# Variants of a minibinder against a RelE/ParE family toxin

Our target is a RelE/ParE family toxin from a type II toxin-antitoxin system of Gammaproteobacteria.

Target sequence: MTTVRIEITQHAQLQIKDAIHWRSRRETQSEARDSIKSLIIAWQSQLETLPESGKACQYFDAPEFREIVKGNYRFIYEIRNTGKQFNIYLLIFCHVRMDYQDLIKQFGHV

Starting minibinder sequence: SFEELLAAVEKLPPGVRGEAKKYLNQVEATTDDSEKARAYLKGAEVLKAAGEFKLFAQFFLMHVAYSS

Predicted complex (target, then binder):
């Protein structure tokens, strides 16, 4: 049975915090936190069950860089299969209306 | 949720279970978001070291969510 290990990179952590902050201008802090948390849990749960289910991210030349949309947010992540486990690293978490091409450049793949 | 995290922690082996429960108790005992974030991070570190990667990811997400 293959283990799935999911990590959130420092860049993605900042984007999650920014998303919570942005939403808390229009709802309570608790509501904002719960909304963003629910989307990330849904993303984690999908990959824990179906680790290869996301589509290739259009701005990367390599198939290990994947994309999933949950609600109005885009998850861009790297998946590595070591044979014993899948290692998944969330690289970008952003609203679907954001132009994320410039964000991807900091990972040296576009 | 906290209740789902606690239920999952109760299924762990005794050593790691006790340590992870210590940090969940710290979360429950405070209303301060920064204190919750720190306790969740410490719990996540224990779980990662123990190879409990599913629970690690959940604790770490809670750490991030309370860090804002």
């Amino acid at each position: 049975m293959t283990t799935v290990r999911i990590e959130i990179t420092q860049h993605a952590q900042l984007q999650i915090k920014d998303a919570i902050h942005w939403r808390s201008r229009r709802e309570t802090q608790s509501e904002a936190r719960d909304s963003i948390k629910s989307l990330i849990i849904a993303w984690q749960s999908q990959l824990e069950t179906l680790p290869e289910s996301g589509k290739a991210c259009q701005y990367f030349d390599a198939p290990e860089f994947r994309e999933i949309v949950k609600g109005n947010y885009r998850f861009i992540y790297e998946i590595r299969n070591t044979g014993k486990q899948f290692n998944i690293y969330l690289l970008i978490f952003c609203h679907v209306r954001m132009d994320y091409q410039d964000l991807i450049k900091q990972f040296g793949h576009v | 949720s906290f209740e789902e995290l606690l239920a999952a922690v109760e299924k762990l082996p005794p050593g790691v279970r006790g340590e992870a429960k210590k940090y969940l108790n710290q979360v429950e005992a405070t209303t301060d978001d920064s204190e919750k974030a720190r306790a969740y991070l410490k719990g996540a570190e224990v779980l990662k070291a123990a190879g409990e990667f599913k629970l690690f990811a959940q604790f770490f997400l809670m750490h991030v969510a309370y860090s804002s």

All the structures and binding outcomes here are computational predictions, and none has been measured.

1. We begin with glutamine in place of the binder's Asp33, which is predicted to weaken binding sharply. From the third helix, the aspartate forms a salt bridge with the target's Arg33. Neutral glutamine cannot, and the mutant has no reliable docked position, so the charge probably matters.

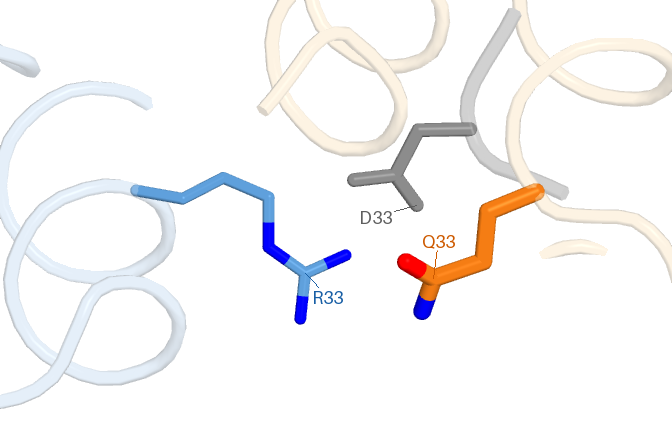
Glutamine (orange) in place of the binder's Asp33 (gray), with the target's Arg33 in blue. Dashes in these pictures mark polar contacts in a single prediction; only those that persist from model to model count as bonds in the text.

2. Alanine in place of Leu61, on the binder's fourth helix, is expected to hurt badly. Leucine rests against the target's Lys37, Ile40 and Ile41. A lone methyl group presumably leaves that greasy patch uncovered, and no convincing complex emerges.

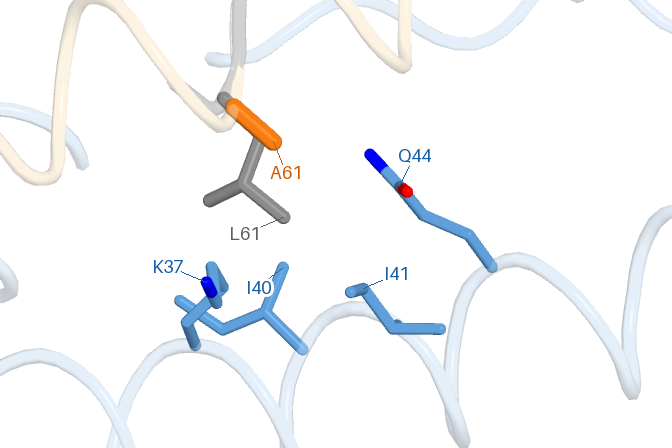
Alanine in place of Leu61, overlaid on the earlier pose, with target residues Lys37, Ile40 and Ile41.

3. With isoleucine in place of Ala57, on the same helix, we expect a weaker binder. Alanine only grazes the target's Ile6 and Gln44. There may be too little room for a branched side chain, though the mutant's placement is too uncertain to say.

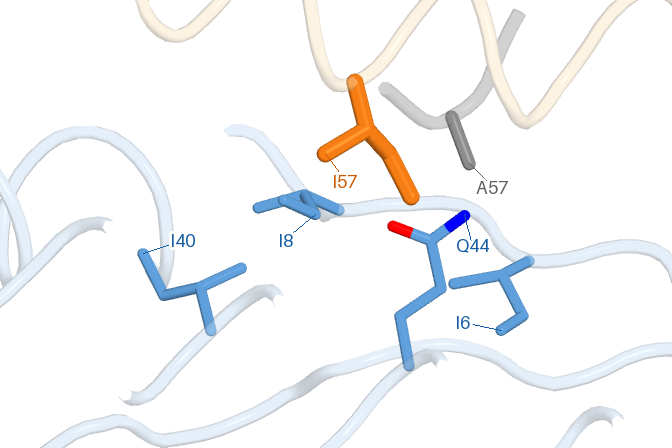
Isoleucine in place of Ala57, with target residues Ile6, Ile8, Ile40 and Gln44.

4. Tyrosine in place of Val64, further along that helix, is predicted to weaken binding. Valine nestles against the target's Gln13, Ile16 and Lys17. The mutant cannot be docked with confidence, perhaps because the ring is too bulky.

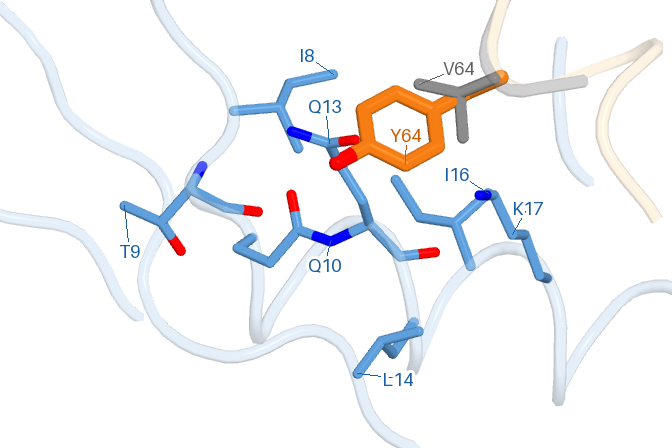
Tyrosine in place of Val64, overlaid on the earlier pose, with target residues Gln13, Ile16 and Lys17.

5. Glutamate in place of Phe56, also on the fourth helix, is expected to hurt. Phenylalanine just brushes the target's Ile6 and Glu7, and the mutant has no clear binding mode. Repulsion between the two glutamates is one possible cause.

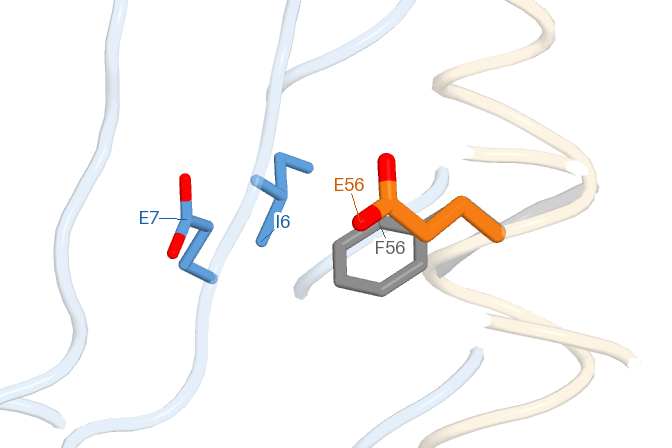
Glutamate in place of Phe56, overlaid on the earlier pose, with target residues Ile6 and Glu7.

6. Leucine in place of Ala65, near the end of the fourth helix, is predicted to strengthen binding greatly. It keeps alanine's packing and backbone hydrogen bond with the target's Arg33 and also reaches Lys37. That reach apparently outweighs two losses: the binder's Leu61 and Val64 stop packing against the target's Lys37 and Lys17, respectively. This mutant becomes the running best.

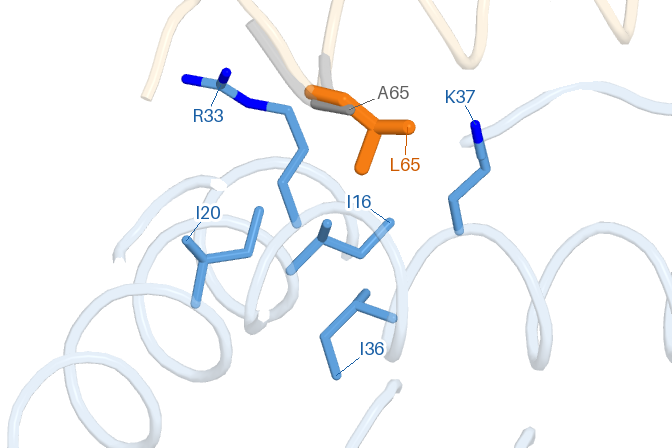
Leucine in place of Ala65, with target residues Arg33, Ile36 and Lys37.

7. On this new background, tyrosine in place of Val64 is expected to give a much weaker binder. Valine now sits against the target's Gln13 and Ile16, while tyrosine again leaves the docking uncertain. The site seems to suit a compact side chain.

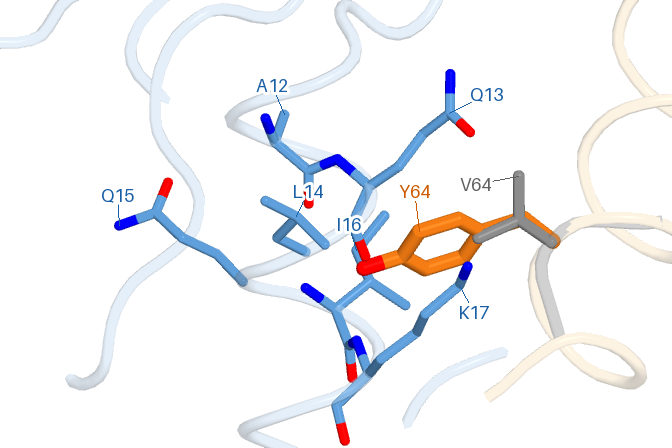
Tyrosine in place of Val64, overlaid on the earlier pose, with target residues Ala12 through Lys17.

8. Histidine in place of Lys54, early in the fourth helix, leaves predicted binding about the same. Both lie against the target's Glu48. Histidine adds a hydrogen bond to it, which may only offset the loss of lysine's positive charge. We keep lysine.

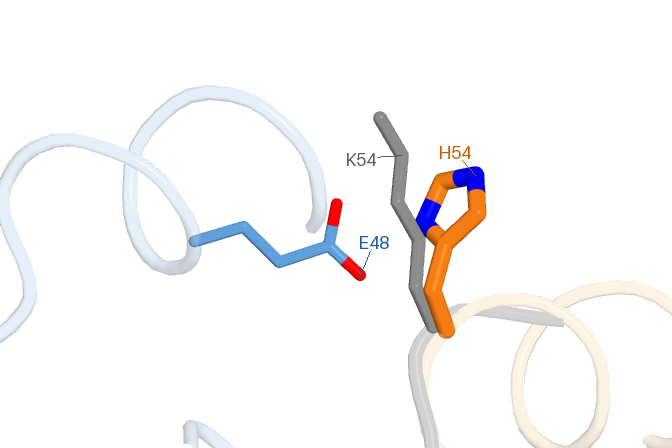
Histidine in place of Lys54, with the target's Glu48.

9. Threonine in place of Ala57 is predicted to weaken binding. Alanine's backbone hydrogen bond to the target's Gln44 gives way to packing against Ile6 and a hydrogen bond to its backbone. Meanwhile, the binder's Lys48 loses its salt bridge to the target's Glu7, though it also escapes Arg5, and the binder's Phe53 leaves the target's Thr3. The new contacts may come at the cost of shifting the interface.

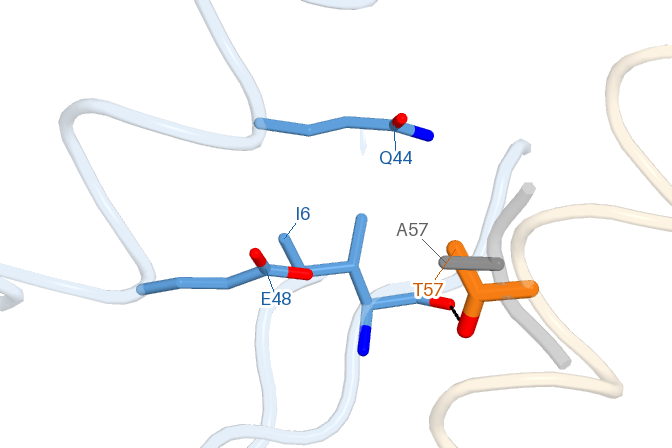
Threonine in place of Ala57, with target residues Ile6, Gln44 and Glu48.

10. Glutamate in place of Phe53, on the fourth helix, is expected to make little difference. The ring covers the target's Thr3 and Arg5. Glutamate gives up Thr3 but adds a salt bridge to Arg5, against which the binder's Lys48 now packs too. The trade looks even, and phenylalanine stays.

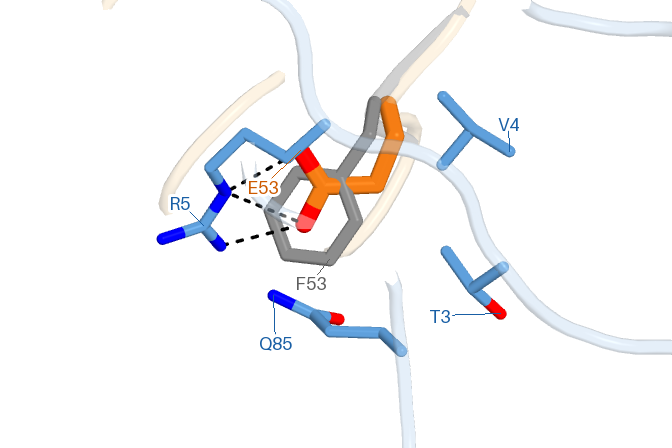
Glutamate in place of Phe53, with target residues Thr3, Val4, Arg5 and Gln85.

11. Tyrosine in place of Phe53 is predicted neither to help nor to hurt. Either ring lies against the target's Thr3 and Arg5, so the hydroxyl seems to add little. The running best is unchanged.

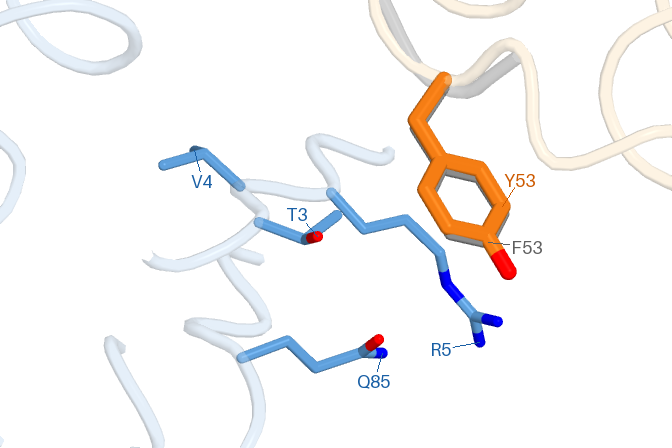
Tyrosine in place of Phe53, with target residues Thr3, Val4, Arg5 and Gln85.

12. Isoleucine in place of Ala57, now with Leu65 present, is expected to hurt severely. Alanine's backbone hydrogen bonds to the target's Gln44, whereas the mutant has no dependable fit. Such a close approach probably leaves little space for isoleucine.

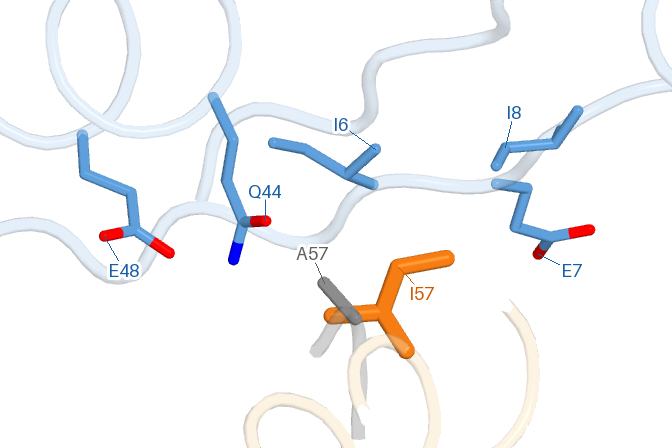
Isoleucine in place of Ala57, with target residues Ile6, Ile8, Gln44 and Glu48.

13. Glycine in place of Ala57 is predicted to weaken binding. The backbone hydrogen bond to the target's Gln44 survives, so the contacts do not explain this. Alanine may suit the position because it is small and also favors a helix more than glycine, threonine or isoleucine does.

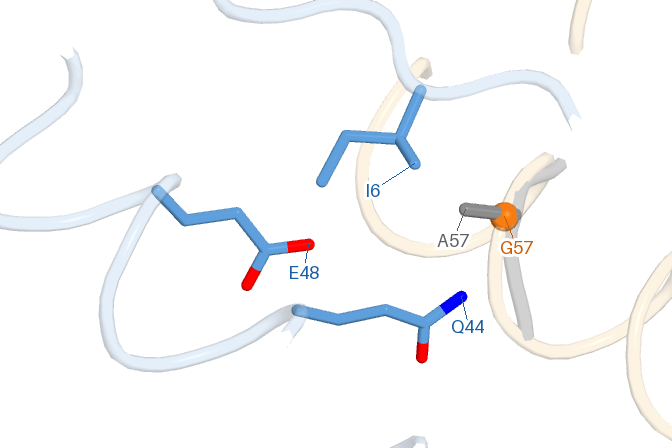
Glycine in place of Ala57, with target residues Ile6, Gln44 and Glu48.

14. With glutamine in place of Phe60, midway along the fourth helix, we expect a stronger binder. Phenylalanine leans on the target's Ile8 and Gln13. Glutamine keeps the Ile8 packing and hydrogen bonds to that residue's backbone, plausibly satisfying an exposed polar group on the strand. The binder's Ser67 also gains contact with the target's Lys17. We carry Gln60 forward alongside Leu65.

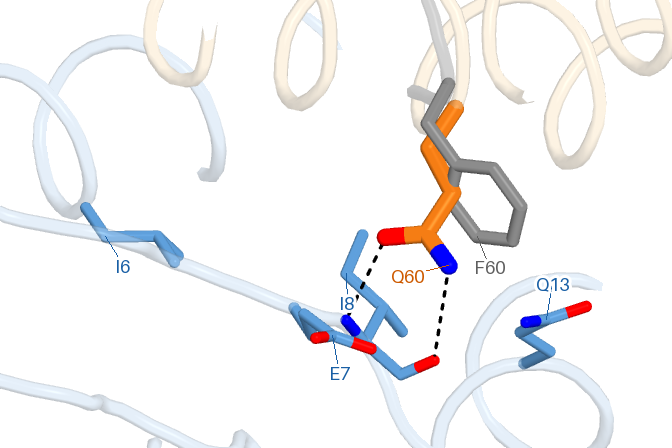
Glutamine in place of Phe60, with target residues Ile6, Glu7, Ile8 and Gln13.

15. Asparagine in place of Lys54 is expected to hurt. Lysine lies along the target's Glu48, which the shorter asparagine scarcely reaches. Since histidine keeps that contact and is tolerated, reach may matter more than charge.

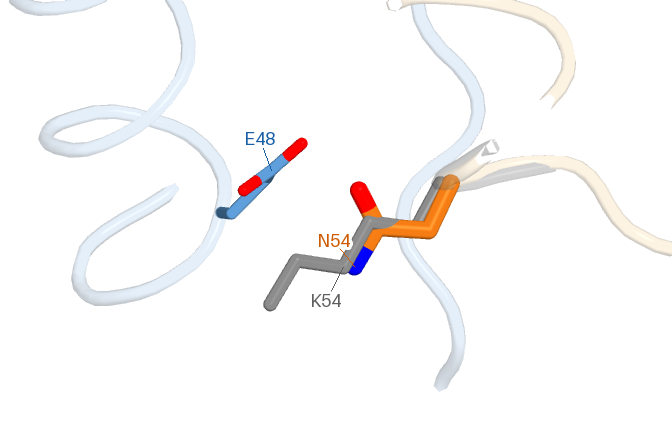
Asparagine in place of Lys54, with the target's Glu48.

16. Aspartate in place of Lys48, on the binder's third helix, is predicted to strengthen binding. Lysine pairs with the target's Glu7 but sits near the positive Arg5. Aspartate forms a salt bridge with Arg5 instead, likely turning repulsion into attraction. The binder's Phe56 shifts its packing from Glu7 to Arg5, and Ala57 regains its backbone hydrogen bond to the target's Gln44. This replacement joins the running best.

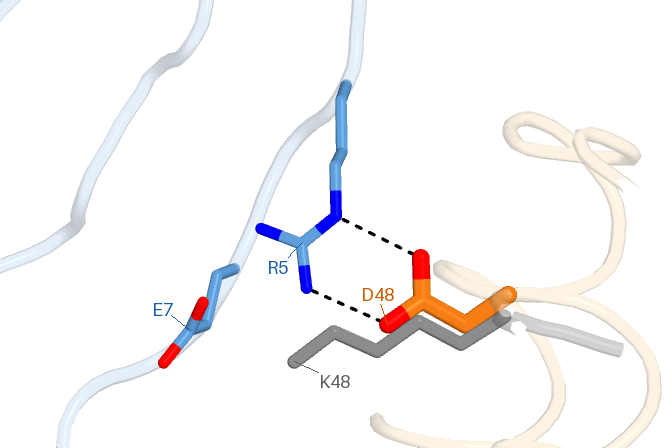
Aspartate in place of Lys48, with target residues Arg5 and Glu7.

17. Glutamate in place of the binder's Asp33 leaves predicted binding essentially unchanged. Both form a salt bridge with the target's Arg33. Recall the glutamine mutant: together, they suggest that charge counts for more than length here. We keep aspartate.

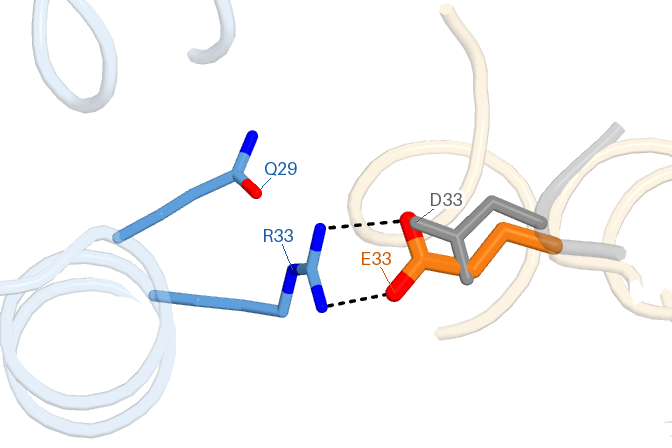
Glutamate in place of Asp33, with target residues Gln29 and Arg33.

18. Glutamate in place of Ser67, at the end of the fourth helix, is expected to have little effect. Serine's glancing contact with the target's Lys17 becomes a salt bridge, but water may compete for these charges and cancel the gain. Serine stays.

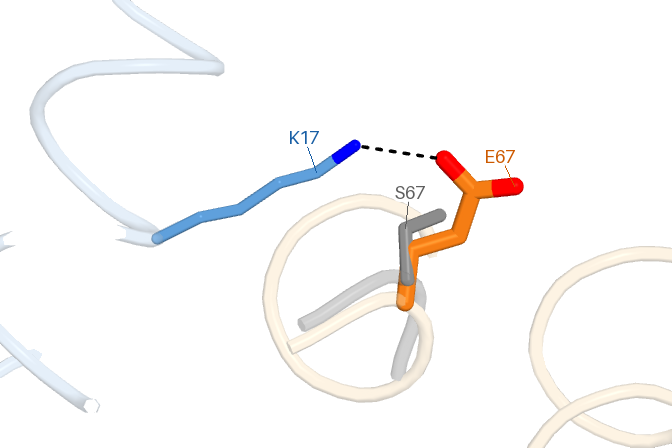
Glutamate in place of Ser67, with the target's Lys17.

The best design overall is mutant 16, with leucine in place of Ala65, glutamine in place of Phe60 and aspartate in place of Lys48. Its interface is modelled with confidence, and it is expected to be a far stronger binder than the starting design.

Final sequence: SFEELLAAVEKLPPGVRGEAKKYLNQVEATTDDSEKARAYLKGAEVLDAAGEFKLFAQFQLMHVLYSS

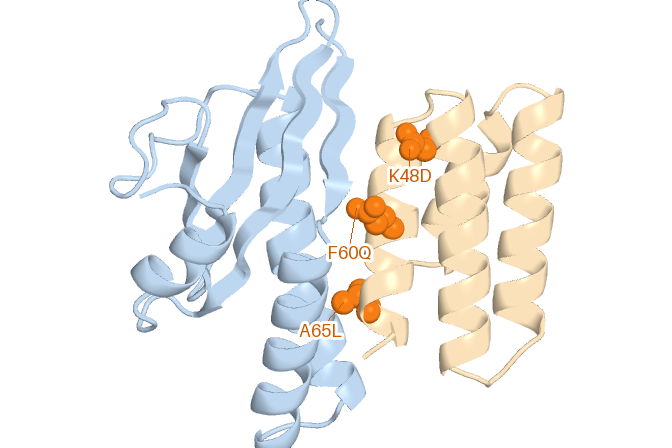
The final complex, with the target in pale blue, the binder in pale orange and the side chains of Asp48, Gln60 and Leu65 as orange spheres.

So what does this target want from a binder? On the binder's third helix, the predictions favor acids facing the target's arginines: aspartate or glutamate at position 33 for Arg33, and aspartate at 48 for Arg5.

The fourth helix carries most of the interface. There the predictions favor leucine at 61 against the target's Ile40 and Ile41, compact valine at 64 against Gln13 and Ile16, and leucine at 65 reaching Lys37. They also favor alanine at 57 beside the target's Gln44, and glutamine at 60 to hydrogen bond with the backbone of Ile8. Binder position 53 is more forgiving, accepting phenylalanine, tyrosine or glutamate, while 54 takes lysine or histidine and 67 takes serine or glutamate.

The same predictions argue against removing the charge at 33, placing a positive charge at 48, shortening 54 to asparagine or 61 to alanine, putting glutamate at 56, using glycine or a branched side chain at 57, and introducing a bulky ring at 64.